Student: The target is a thioredoxin family protein from Treponema: MEIKSIKILGRDGCRNCSTMFQNTMDILAEKNIACDCQHVTDLQQIMAYGVMSLPGLVINDKVVSYGKILSKADIEKFIEVN

The starting antibody Fv, numbered sequentially along each chain, is: VH: QVQLQESGPGLVKPSQTLSLTCSFSGFSLSTSEVAVGWIRQPSGKGLEWLAHILWNDKKVYNPSLKSRLTISKDTSKNQVSLKITSVTAADTAVYFCARTKQLFSAADSWGQGTLVTVSS VL: DIQMTQSTSSLSASVGDRVTITCRASQSIGDDLNWYQQKPGKAVKLLIYWEDKLQSGVPSRFSGSGSGTDYTLTISSLQQEDFATYFCQQALSPPWTFGQGTKLEIK

Co-folded model of the target and the binder:
């Protein structure tokens, strides 16, 4: 219900992940949502989520997407339904 | 220096199991953030990814072939093996093993390949 | 599955030419695009990873560019050793699919 954390899982130097991270930050600011948002690059932490491809989107510790390039609109939809 | 070498049977009869071994040197699959995988190429055709195995023994298979594939490793011997069951003429190809870094981002070192022919 | 299409299967060029090889993805893959070189009887060689990053030991005449679904490998001044088949590969999600290849031949 209340979003408390968002993580973008992605390899170091990933432009897709950096774009998704910035878009997420922009959405949170636009919607006035106070939420912890991280770009996680540590492979051991990434593997702990059980994803087999990147980038990943994690909302409140639940993987909601992986292996897809999400647009700002896509991320906004995930934030709205979670 | 990273090197990989494939070995296989050369000729396999239809319906049998094809077994391939990748022997490698210059890196370890026990403690690195790398994976070893198998890619094949039928004569005059493109490349088809088959499977990868990670240092932590996680395995990823091409979904179209998953029921027939088994990948395994022997870290102490620096070897990775692939088995393909119930082979047909469609499995005739050159088989490559390769190393990838950061999960599956790029295959930065490849073996020279080994030809396997499936013929009755 | 993400399909990778190299619309040109064969391309003729001369030493010294600027050569462009293209690749299209069936959906957005961002910078998760690699280029490989294959010569008969030799191991496949990684040229470009993450769209535009040059692999160590690869000559600077090779470069990659693109975005979204459209990608280009460029050889700025073709050398004799560059006659080979070139494959693109998406690295976003399994199955890790390749283009069908573009064979670069002597004109």
């Amino acid at each position: 219900m209340e979003i408390k954390s968002i993580k973008i899982l992605g390899r170091d130097g990933c432009r897709n992940c950096s774009t998704m991270f910035q878009n997420t930050m922009d959405i949170l600011a636009e919607k006035n949502i106070a939420c912890d948002c991280q770009h996680v690059t540590d492979l051991q932490q990434i593997m702990a989520y059980g994803v087999m491809s990147l980038p990943g989107l994690v909302i409140n510790d639940k993987v909601v997407s992986y292996g897809k390039i999400l647009s700002k609109a896509d991320i906004e939809k995930f934030i709205e339904v979670n | 220096q990273v090197q990989l070498q494939e070995s296989g049977p050369g000729l396999v009869k239809p319906s049998q199991t094809l077994s391939l071994t990748c022997s490698f040197s210059g890196f370890s699959l026990s403690t690195s953030e790398v994976a070893v995988g198998w890619i094949r190429q039928p004569s005059g055709k493109g490349l088809e990814w088959l499977a990868h195995i990670l240092w932590n023994d996680k395995k990823v298979y091409n979904p179209s072939l998953k029921s027939r594939l088994t990948i395994s490793k022997d870290t102490s011997k620096n070897q990775v093996s692939l088995k393909i069951t119930s082979v047909t003429a469609a499995d005739t190809a050159v088989y490559f093993c390769a190393r990838t870094k950061q999960l599956f981002s790029a295959a930065d070192s490849w073996g020279q390949g080994t030809l396997v022919t499936v013929s009755s | 599955d993400i399909q990778m299409t190299q619309s040109t299967s064969s391309l003729s060029a001369s030493v010294g030419d600027r050569v462009t090889i293209t690749c299209r993805a069936s959906q957005s893959i961002g910078d998760d695009l690699n280029w490989y070189q294959q010569k008969p009887g030799k191991a496949v060689k990684l040229l470009i990873y993450w769209e535009d990053k040059l692999q160590s030991g690869v000559p600077s005449r090779f470069s990659g560019s693109g975005s979204g679904t459209d990608y280009t490998l460029t050889i700025s001044s073709l050398q004799q050793e560059d006659f080979a088949t070139y494959f693109c590969q998406q690295a976003l999600s399994p199955p890790w699919t390749f283009g069908q290849g573009t064979k670069l031949e002597i004109k």

Tutor: All structures and binding outcomes here are computed predictions, with no measured affinities behind them.

Student: The first candidate is light D31Y, in CDR-L1. How does it fare?

Tutor: It is predicted to bind more weakly than the start. Light D31 forms salt bridges with target R11 and R15, and also rests against R15. Tyrosine cannot be placed reliably, but losing a negative charge beside these arginines is a likely cost.

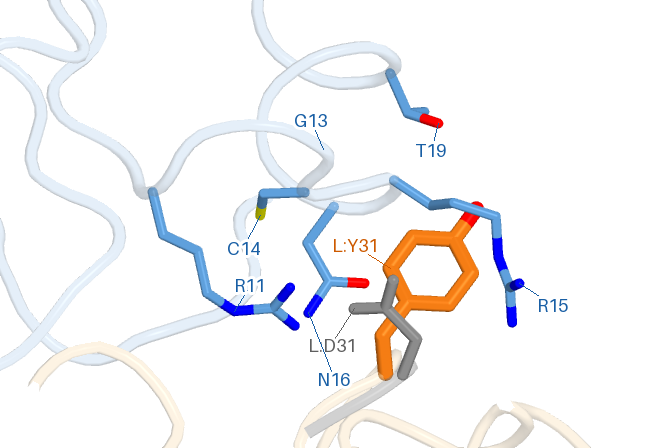
Light D31Y overlaid on the earlier pose near target R11, R15 and N16, with the old side chain gray, the new one orange and target residues blue. The close-ups each come from a single predicted structure, whose polar contacts are dashed; some don't hold up in repeat predictions, and the text doesn't count them.

Student: What about light I29Y, in the same loop?

Tutor: That comes out behind in the prediction. Light I29 only grazes target N16 and I69, and the variant has no dependable pose. A bulkier ring might disturb the loop, though the contacts do not establish a cause.

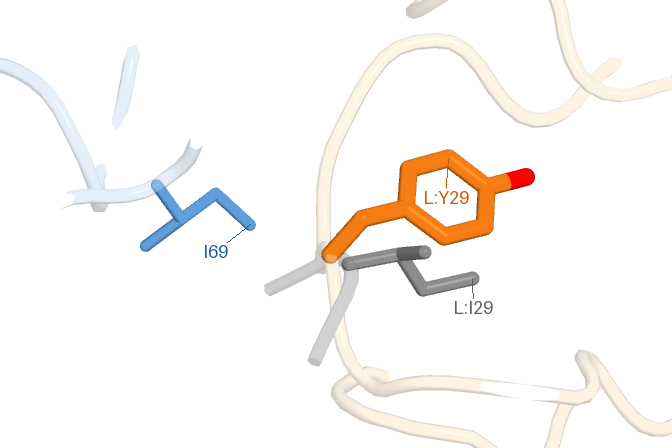
Light I29Y beside target I69.

Student: Suppose heavy L103F in CDR-H3 joins light D31R and D32W in CDR-L1?

Tutor: The combination is expected to reduce affinity greatly. Heavy L103 sits against target L43, M47 and L54, while both light aspartates pair with target R11. The new arrangement is uncertain. Removing both acids and adding a positive charge near arginines looks unfavorable, but the larger phenylalanine could contribute too.

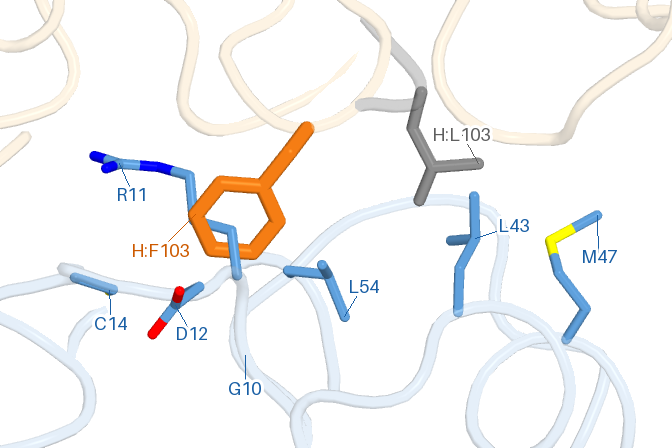
Heavy L103F overlaid on the earlier pose, with target L43, M47 and L54.

Student: And light D32N alone?

Tutor: It is predicted to bind more tightly and becomes the current lead. The salt bridge from light D32 to target R11 gives way to a hydrogen bond from asparagine. Light D31 still pairs with R11, so a neutral amide may satisfy that arginine at a lower cost of shedding water.

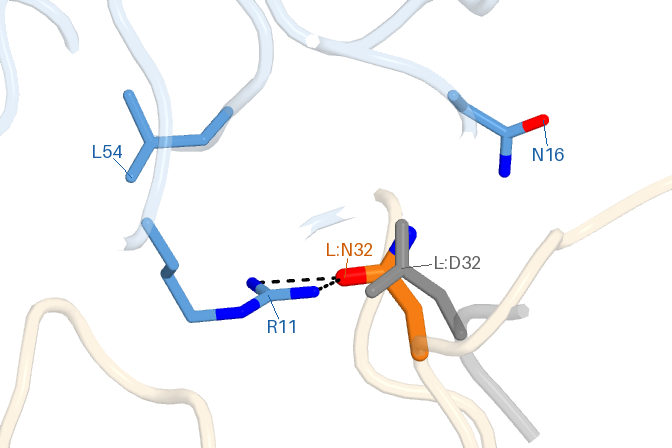
Light D32N with target R11, N16 and L54.

Student: On that lead, what do heavy W55I in CDR-H2 and light G30W and D31E do?

Tutor: They are predicted to diminish binding sharply. Heavy W55 brushes target M47, light G30 brushes target N16 and I69, and light D31 holds target R11. No trustworthy pose emerges. Glutamate keeps the charge but changes its reach, and tryptophan may not fit where glycine does, although these effects cannot be separated.

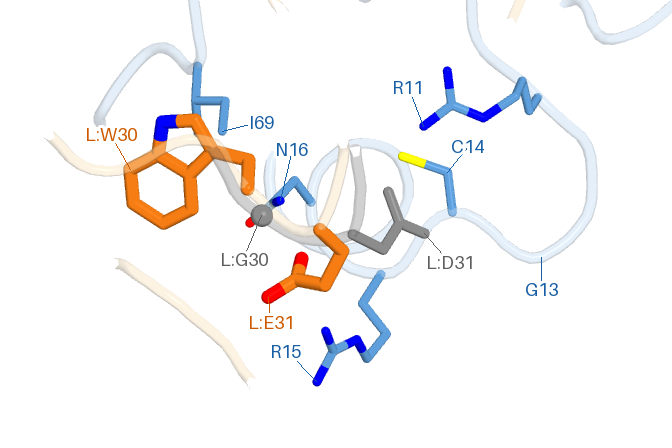
Light G30W and D31E overlaid on the earlier pose, near target R11, N16 and I69.

Student: How about light G30I with light W50Q and E51W in CDR-L2?

Tutor: This candidate comes out far behind in the prediction. In the current lead, light W50 lies against target R11 and light E51 forms a salt bridge with target R15. The new contacts are unresolved. Giving up an aromatic face and an acid, both good arginine partners, plausibly hurts, as might branching at light 30.

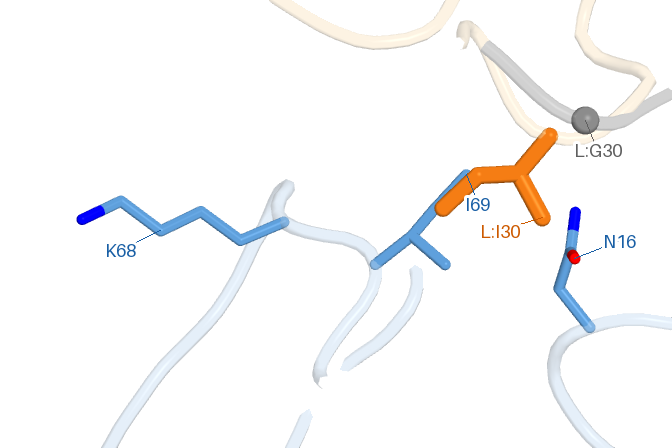
Light G30I overlaid on the earlier pose, near target N16, K68 and I69.

Student: What happens with heavy S105G in CDR-H3, light N32D, and light W96Y in CDR-L3?

Tutor: Binding is predicted to be much weaker. Heavy S105 has no lasting target contact, light N32 hydrogen-bonds to target R11, and light W96 just reaches target M52. The variant's placement is unclear. Undoing the favorable asparagine probably contributes, but the other substitutions may also unsettle the loops.

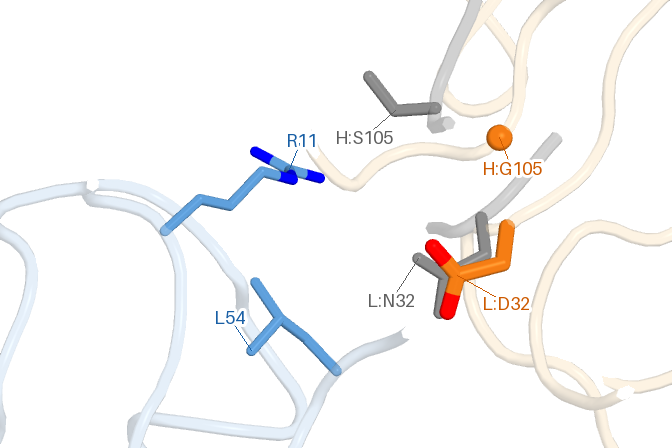
Light N32D and heavy S105G, with target R11 and L54.

Student: What does heavy F104Y, in CDR-H3, do by itself?

Tutor: Predicted binding is about the same, so the current lead stays. Heavy F104 rests on target M52, whereas tyrosine only skims target L43. Elsewhere, heavy E33 meets target M47 and light N32 hydrogen-bonds to the target L54 backbone. However, light E51 loses its bridge to target R15, and positive light K53 approaches target R11. These changes may cancel.

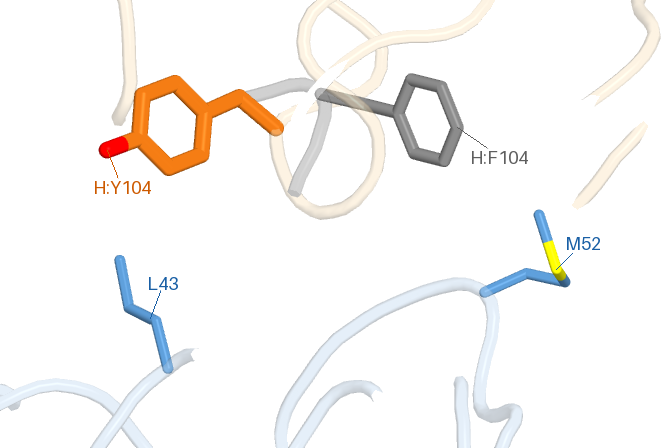
Heavy F104Y with target L43 and M52.

Student: And heavy K58I in CDR-H2, heavy F104V, and light S28M in CDR-L1?

Tutor: They come out level in the prediction and are not kept. Heavy K58 hydrogen-bonds to the target G50 backbone and leans on target M52, while isoleucine hardly reaches either. Valine at heavy 104 loses M52, and light 28 grazes target I69 either way. The lost contacts seem dispensable in this pose.

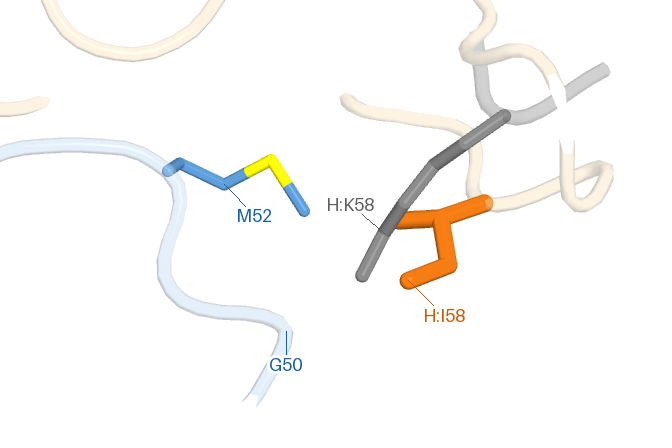
Heavy K58I with target G50 and M52.

Student: What about heavy K58F with light N32Y and W50Y?

Tutor: This set is expected to reduce affinity. Heavy F58 trades target G50 and M52 for M47. Both light tyrosines hydrogen-bond to target R11, and light Y32 also presses against target C14, P55 and I69. Further contacts appear elsewhere, including a salt bridge from light D52 to target R15. The interface looks richer, so the contacts do not explain the result.

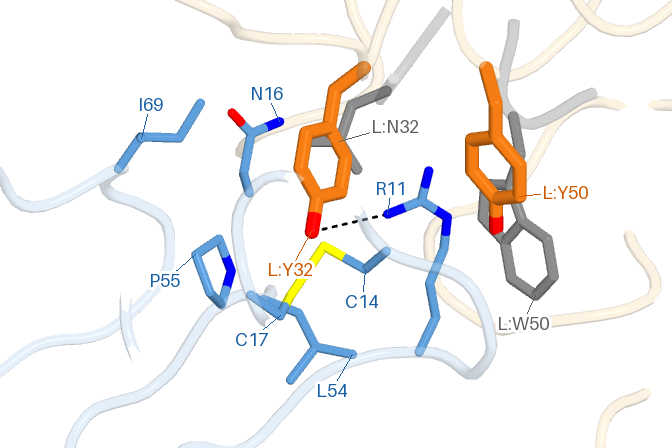
Light N32Y and W50Y, with target R11, C14, P55 and I69.

Student: How does heavy S32E, in CDR-H1, compare?

Tutor: It is expected to leave affinity roughly unchanged. Neither side chain engages the target steadily. Heavy W55 gains contact with target L43 and light D52 pairs with target R15, but without a net predicted benefit, so serine stays.

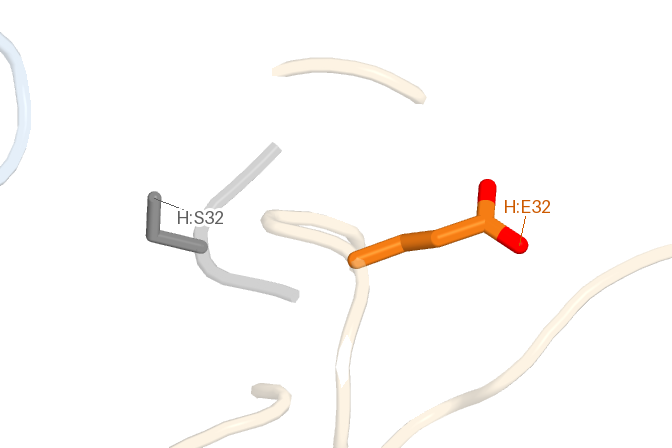
Heavy S32E, with the old binder overlaid on the new pose and no target residue close enough to draw.

Student: And heavy S32G?

Tutor: It also ties with the current lead in the prediction and is left behind. Glycine, like serine, makes no persistent target contact. Tolerance of both a longer acid and no side chain suggests this position matters little in this setting.

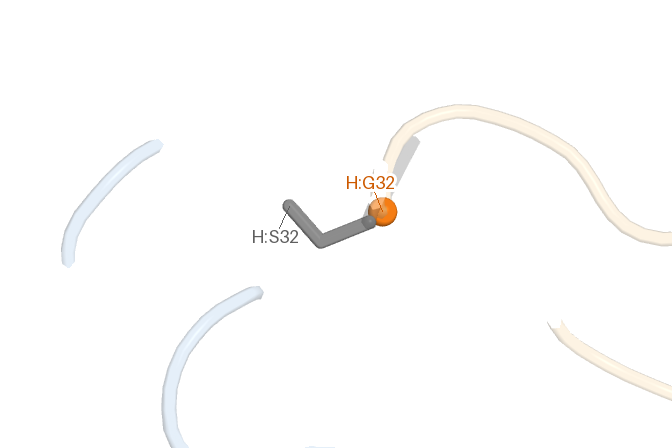
Heavy S32G, with the old binder overlaid on the new pose and no target residue within drawing range.

Student: What if heavy F104Y comes with light N32D and W96Y?

Tutor: That is predicted to diminish binding greatly. The substitutions alter heavy F104 and light W96, both near target M52, and the light N32 amide that bonds to target R11. No reliable pose shows what replaces those contacts. Both candidates containing light N32D and W96Y fall far behind, which casts suspicion on that pair without separating its members.

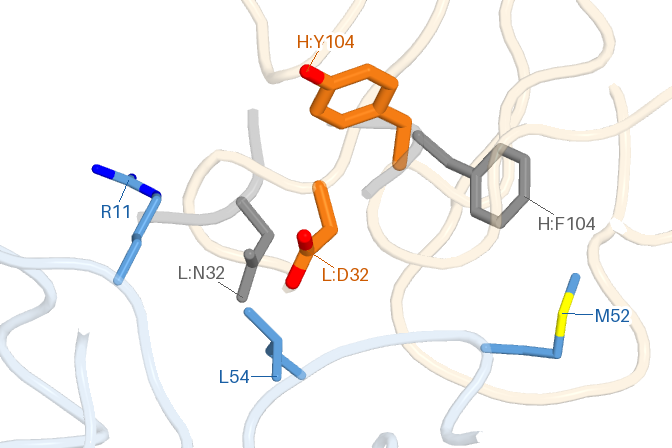
Light N32D and heavy F104Y, with target R11, M52 and L54.

Student: What about light E51Q together with light L92F and S93L in CDR-L3?

Tutor: A large reduction in affinity is expected. Light E51 pairs with target R15. Light L92 makes a backbone hydrogen bond to target S53 and nestles against target G67 and I69, while light S93 skims S53 and G67. The new geometry is uncertain, but lost charge and crowding of this close approach are both plausible causes.

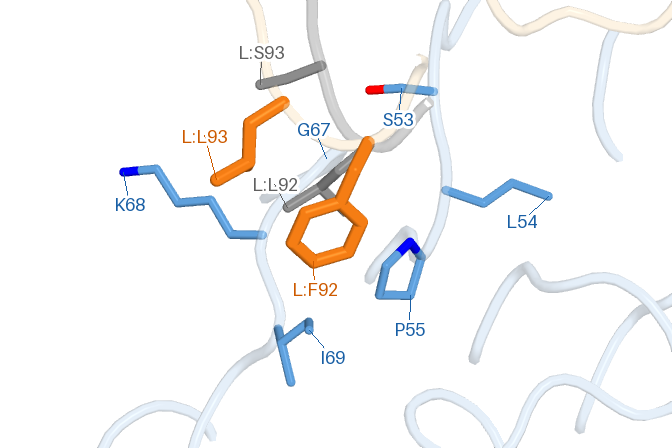
Light L92F and S93L, with target S53, G67 and I69.

Student: And light S93Y on its own?

Tutor: It is predicted to bind more weakly. Serine's faint contacts with target S53 and G67 give way to a ring lying against target Y66 and G67, and heavy L103 gains target L43. Those gains do not account for the decline. Perhaps the loop accommodates a small polar residue more comfortably.

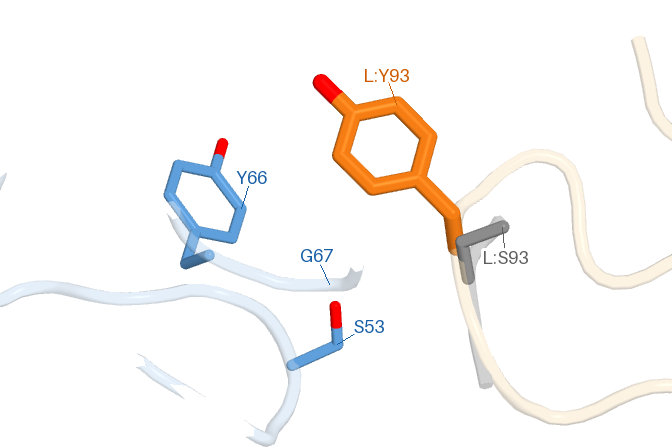
Light S93Y with target S53, Y66 and G67.

Student: How do heavy K58D in CDR-H2 and heavy S105Y and A106P in CDR-H3 fare?

Tutor: They are expected to enhance affinity, and all three enter the current lead. Heavy 58 gives up target G50 and M52 and merely brushes target M47. Heavy 105 and 106 have no steady target contact before or after. Elsewhere, heavy L103 meets target L43, light D31 gains a backbone hydrogen bond to target N16, and light D52 bridges to target R15. The benefit may be indirect, perhaps through proline restraining CDR-H3, but no single substitution can take the credit.

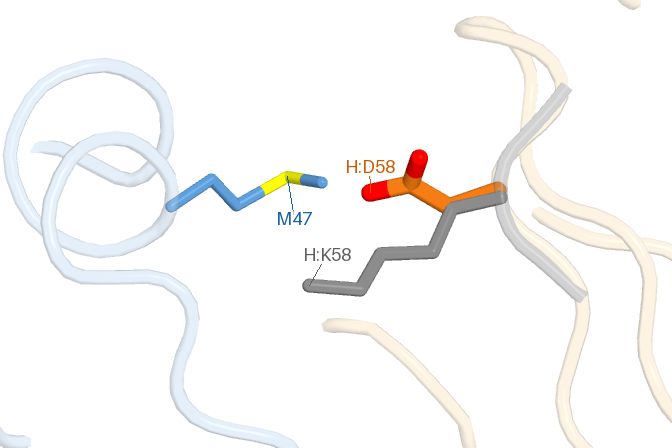
Heavy K58D near target M47, with the old binder overlaid on the new pose.

Student: From there, what about heavy S32E and F104Y with light W96Y?

Tutor: This candidate comes out behind in the prediction. Heavy 32 stays clear of the target, heavy Y104 loses phenylalanine's contact with target M52, and light Y96 only grazes target M52 and S53. Heavy L54 shifts from target M47 to M52, and light L92 gains a backbone bond to target S53. Light D31 loses its packing against target R15 and its bond to target N16. The losses may outweigh the gains.

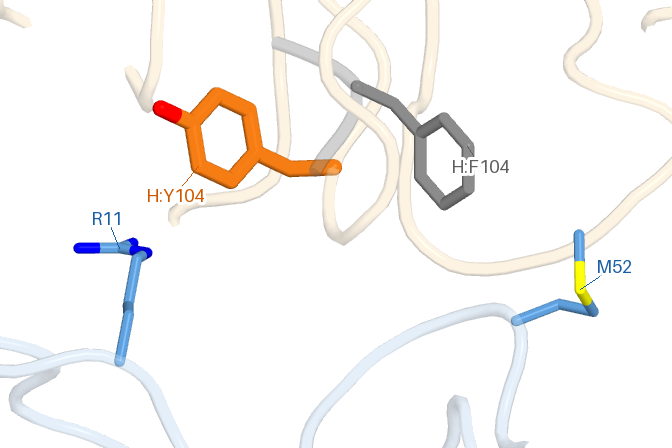
Heavy F104Y with target R11 and M52.

Student: And heavy E33G in CDR-H1, heavy V60N in CDR-H2, and heavy F104Y?

Tutor: These are predicted to boost binding greatly, making this the current lead. Heavy G33 gives up glutamate's contact with target L43 and just touches target M47, while heavy N60 keeps valine's contact with target M52. Where heavy F104 meets only M52, tyrosine now settles among target I46, M47, V51, M52, S53 and L54, and hydrogen-bonds to the V51 backbone. A ring with a polar tip suits this largely hydrophobic patch with an accessible backbone.

Heavy Q102 also gains target L43, light P94 gains target M52, and light L92 bonds to target S53, while heavy L103 releases target L43 and L54. Since heavy F104Y alone is neutral in an earlier lead, heavy E33G or V60N may help the ring seat itself.

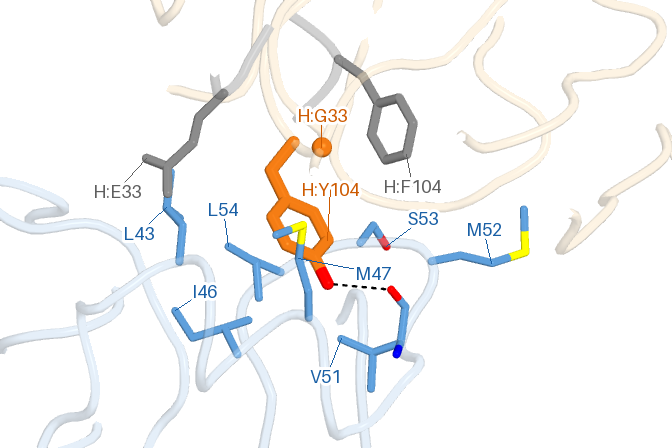
Heavy F104Y and E33G, with target L43, I46, M47, V51, M52, S53 and L54.

Student: Which design is best overall?

Tutor: That last one, which is predicted to bind far more tightly than the start and has a confidently modelled interface. It carries light D32N and heavy E33G, K58D, V60N, F104Y, S105Y and A106P.

Its sequence is: VH: QVQLQESGPGLVKPSQTLSLTCSFSGFSLSTSGVAVGWIRQPSGKGLEWLAHILWNDDKNYNPSLKSRLTISKDTSKNQVSLKITSVTAADTAVYFCARTKQLYYPADSWGQGTLVTVSS VL: DIQMTQSTSSLSASVGDRVTITCRASQSIGDNLNWYQQKPGKAVKLLIYWEDKLQSGVPSRFSGSGSGTDYTLTISSLQQEDFATYFCQQALSPPWTFGQGTKLEIK

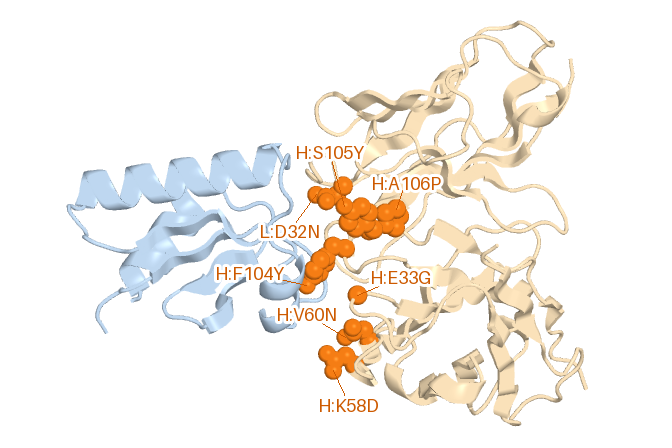
The whole final complex, with the target pale blue, the binder pale orange and side chains that differ from the start as orange spheres.

Student: So what does this target want from a binder?

Tutor: The predictions favor covering the hydrophobic patch around target M47 and M52. Tyrosine at heavy 104 is central, though it settles there only in the candidate that also has heavy G33 and N60. Around it, heavy W55 and L103 cover target M47, while heavy N60 and light P94 and W96 surround target M52. Heavy Q102 meets target L43, and heavy S32 now hydrogen-bonds to target Q44.

At target R11, they favor aspartate at light 31 and tryptophan at light 50. Asparagine is preferred to aspartate at light 32, although its hydrogen bond is not among the final contacts. Near target S53, G67 and I69, they favor keeping light L92 with a small neighbor at light 93.

They argue against tyrosine at light 29, 31 or 93, against light N32D combined with W96Y, and against combinations that strip acids from beside the target's arginines. Added bulk across the light-chain loops is generally disfavored, even when it creates new contacts.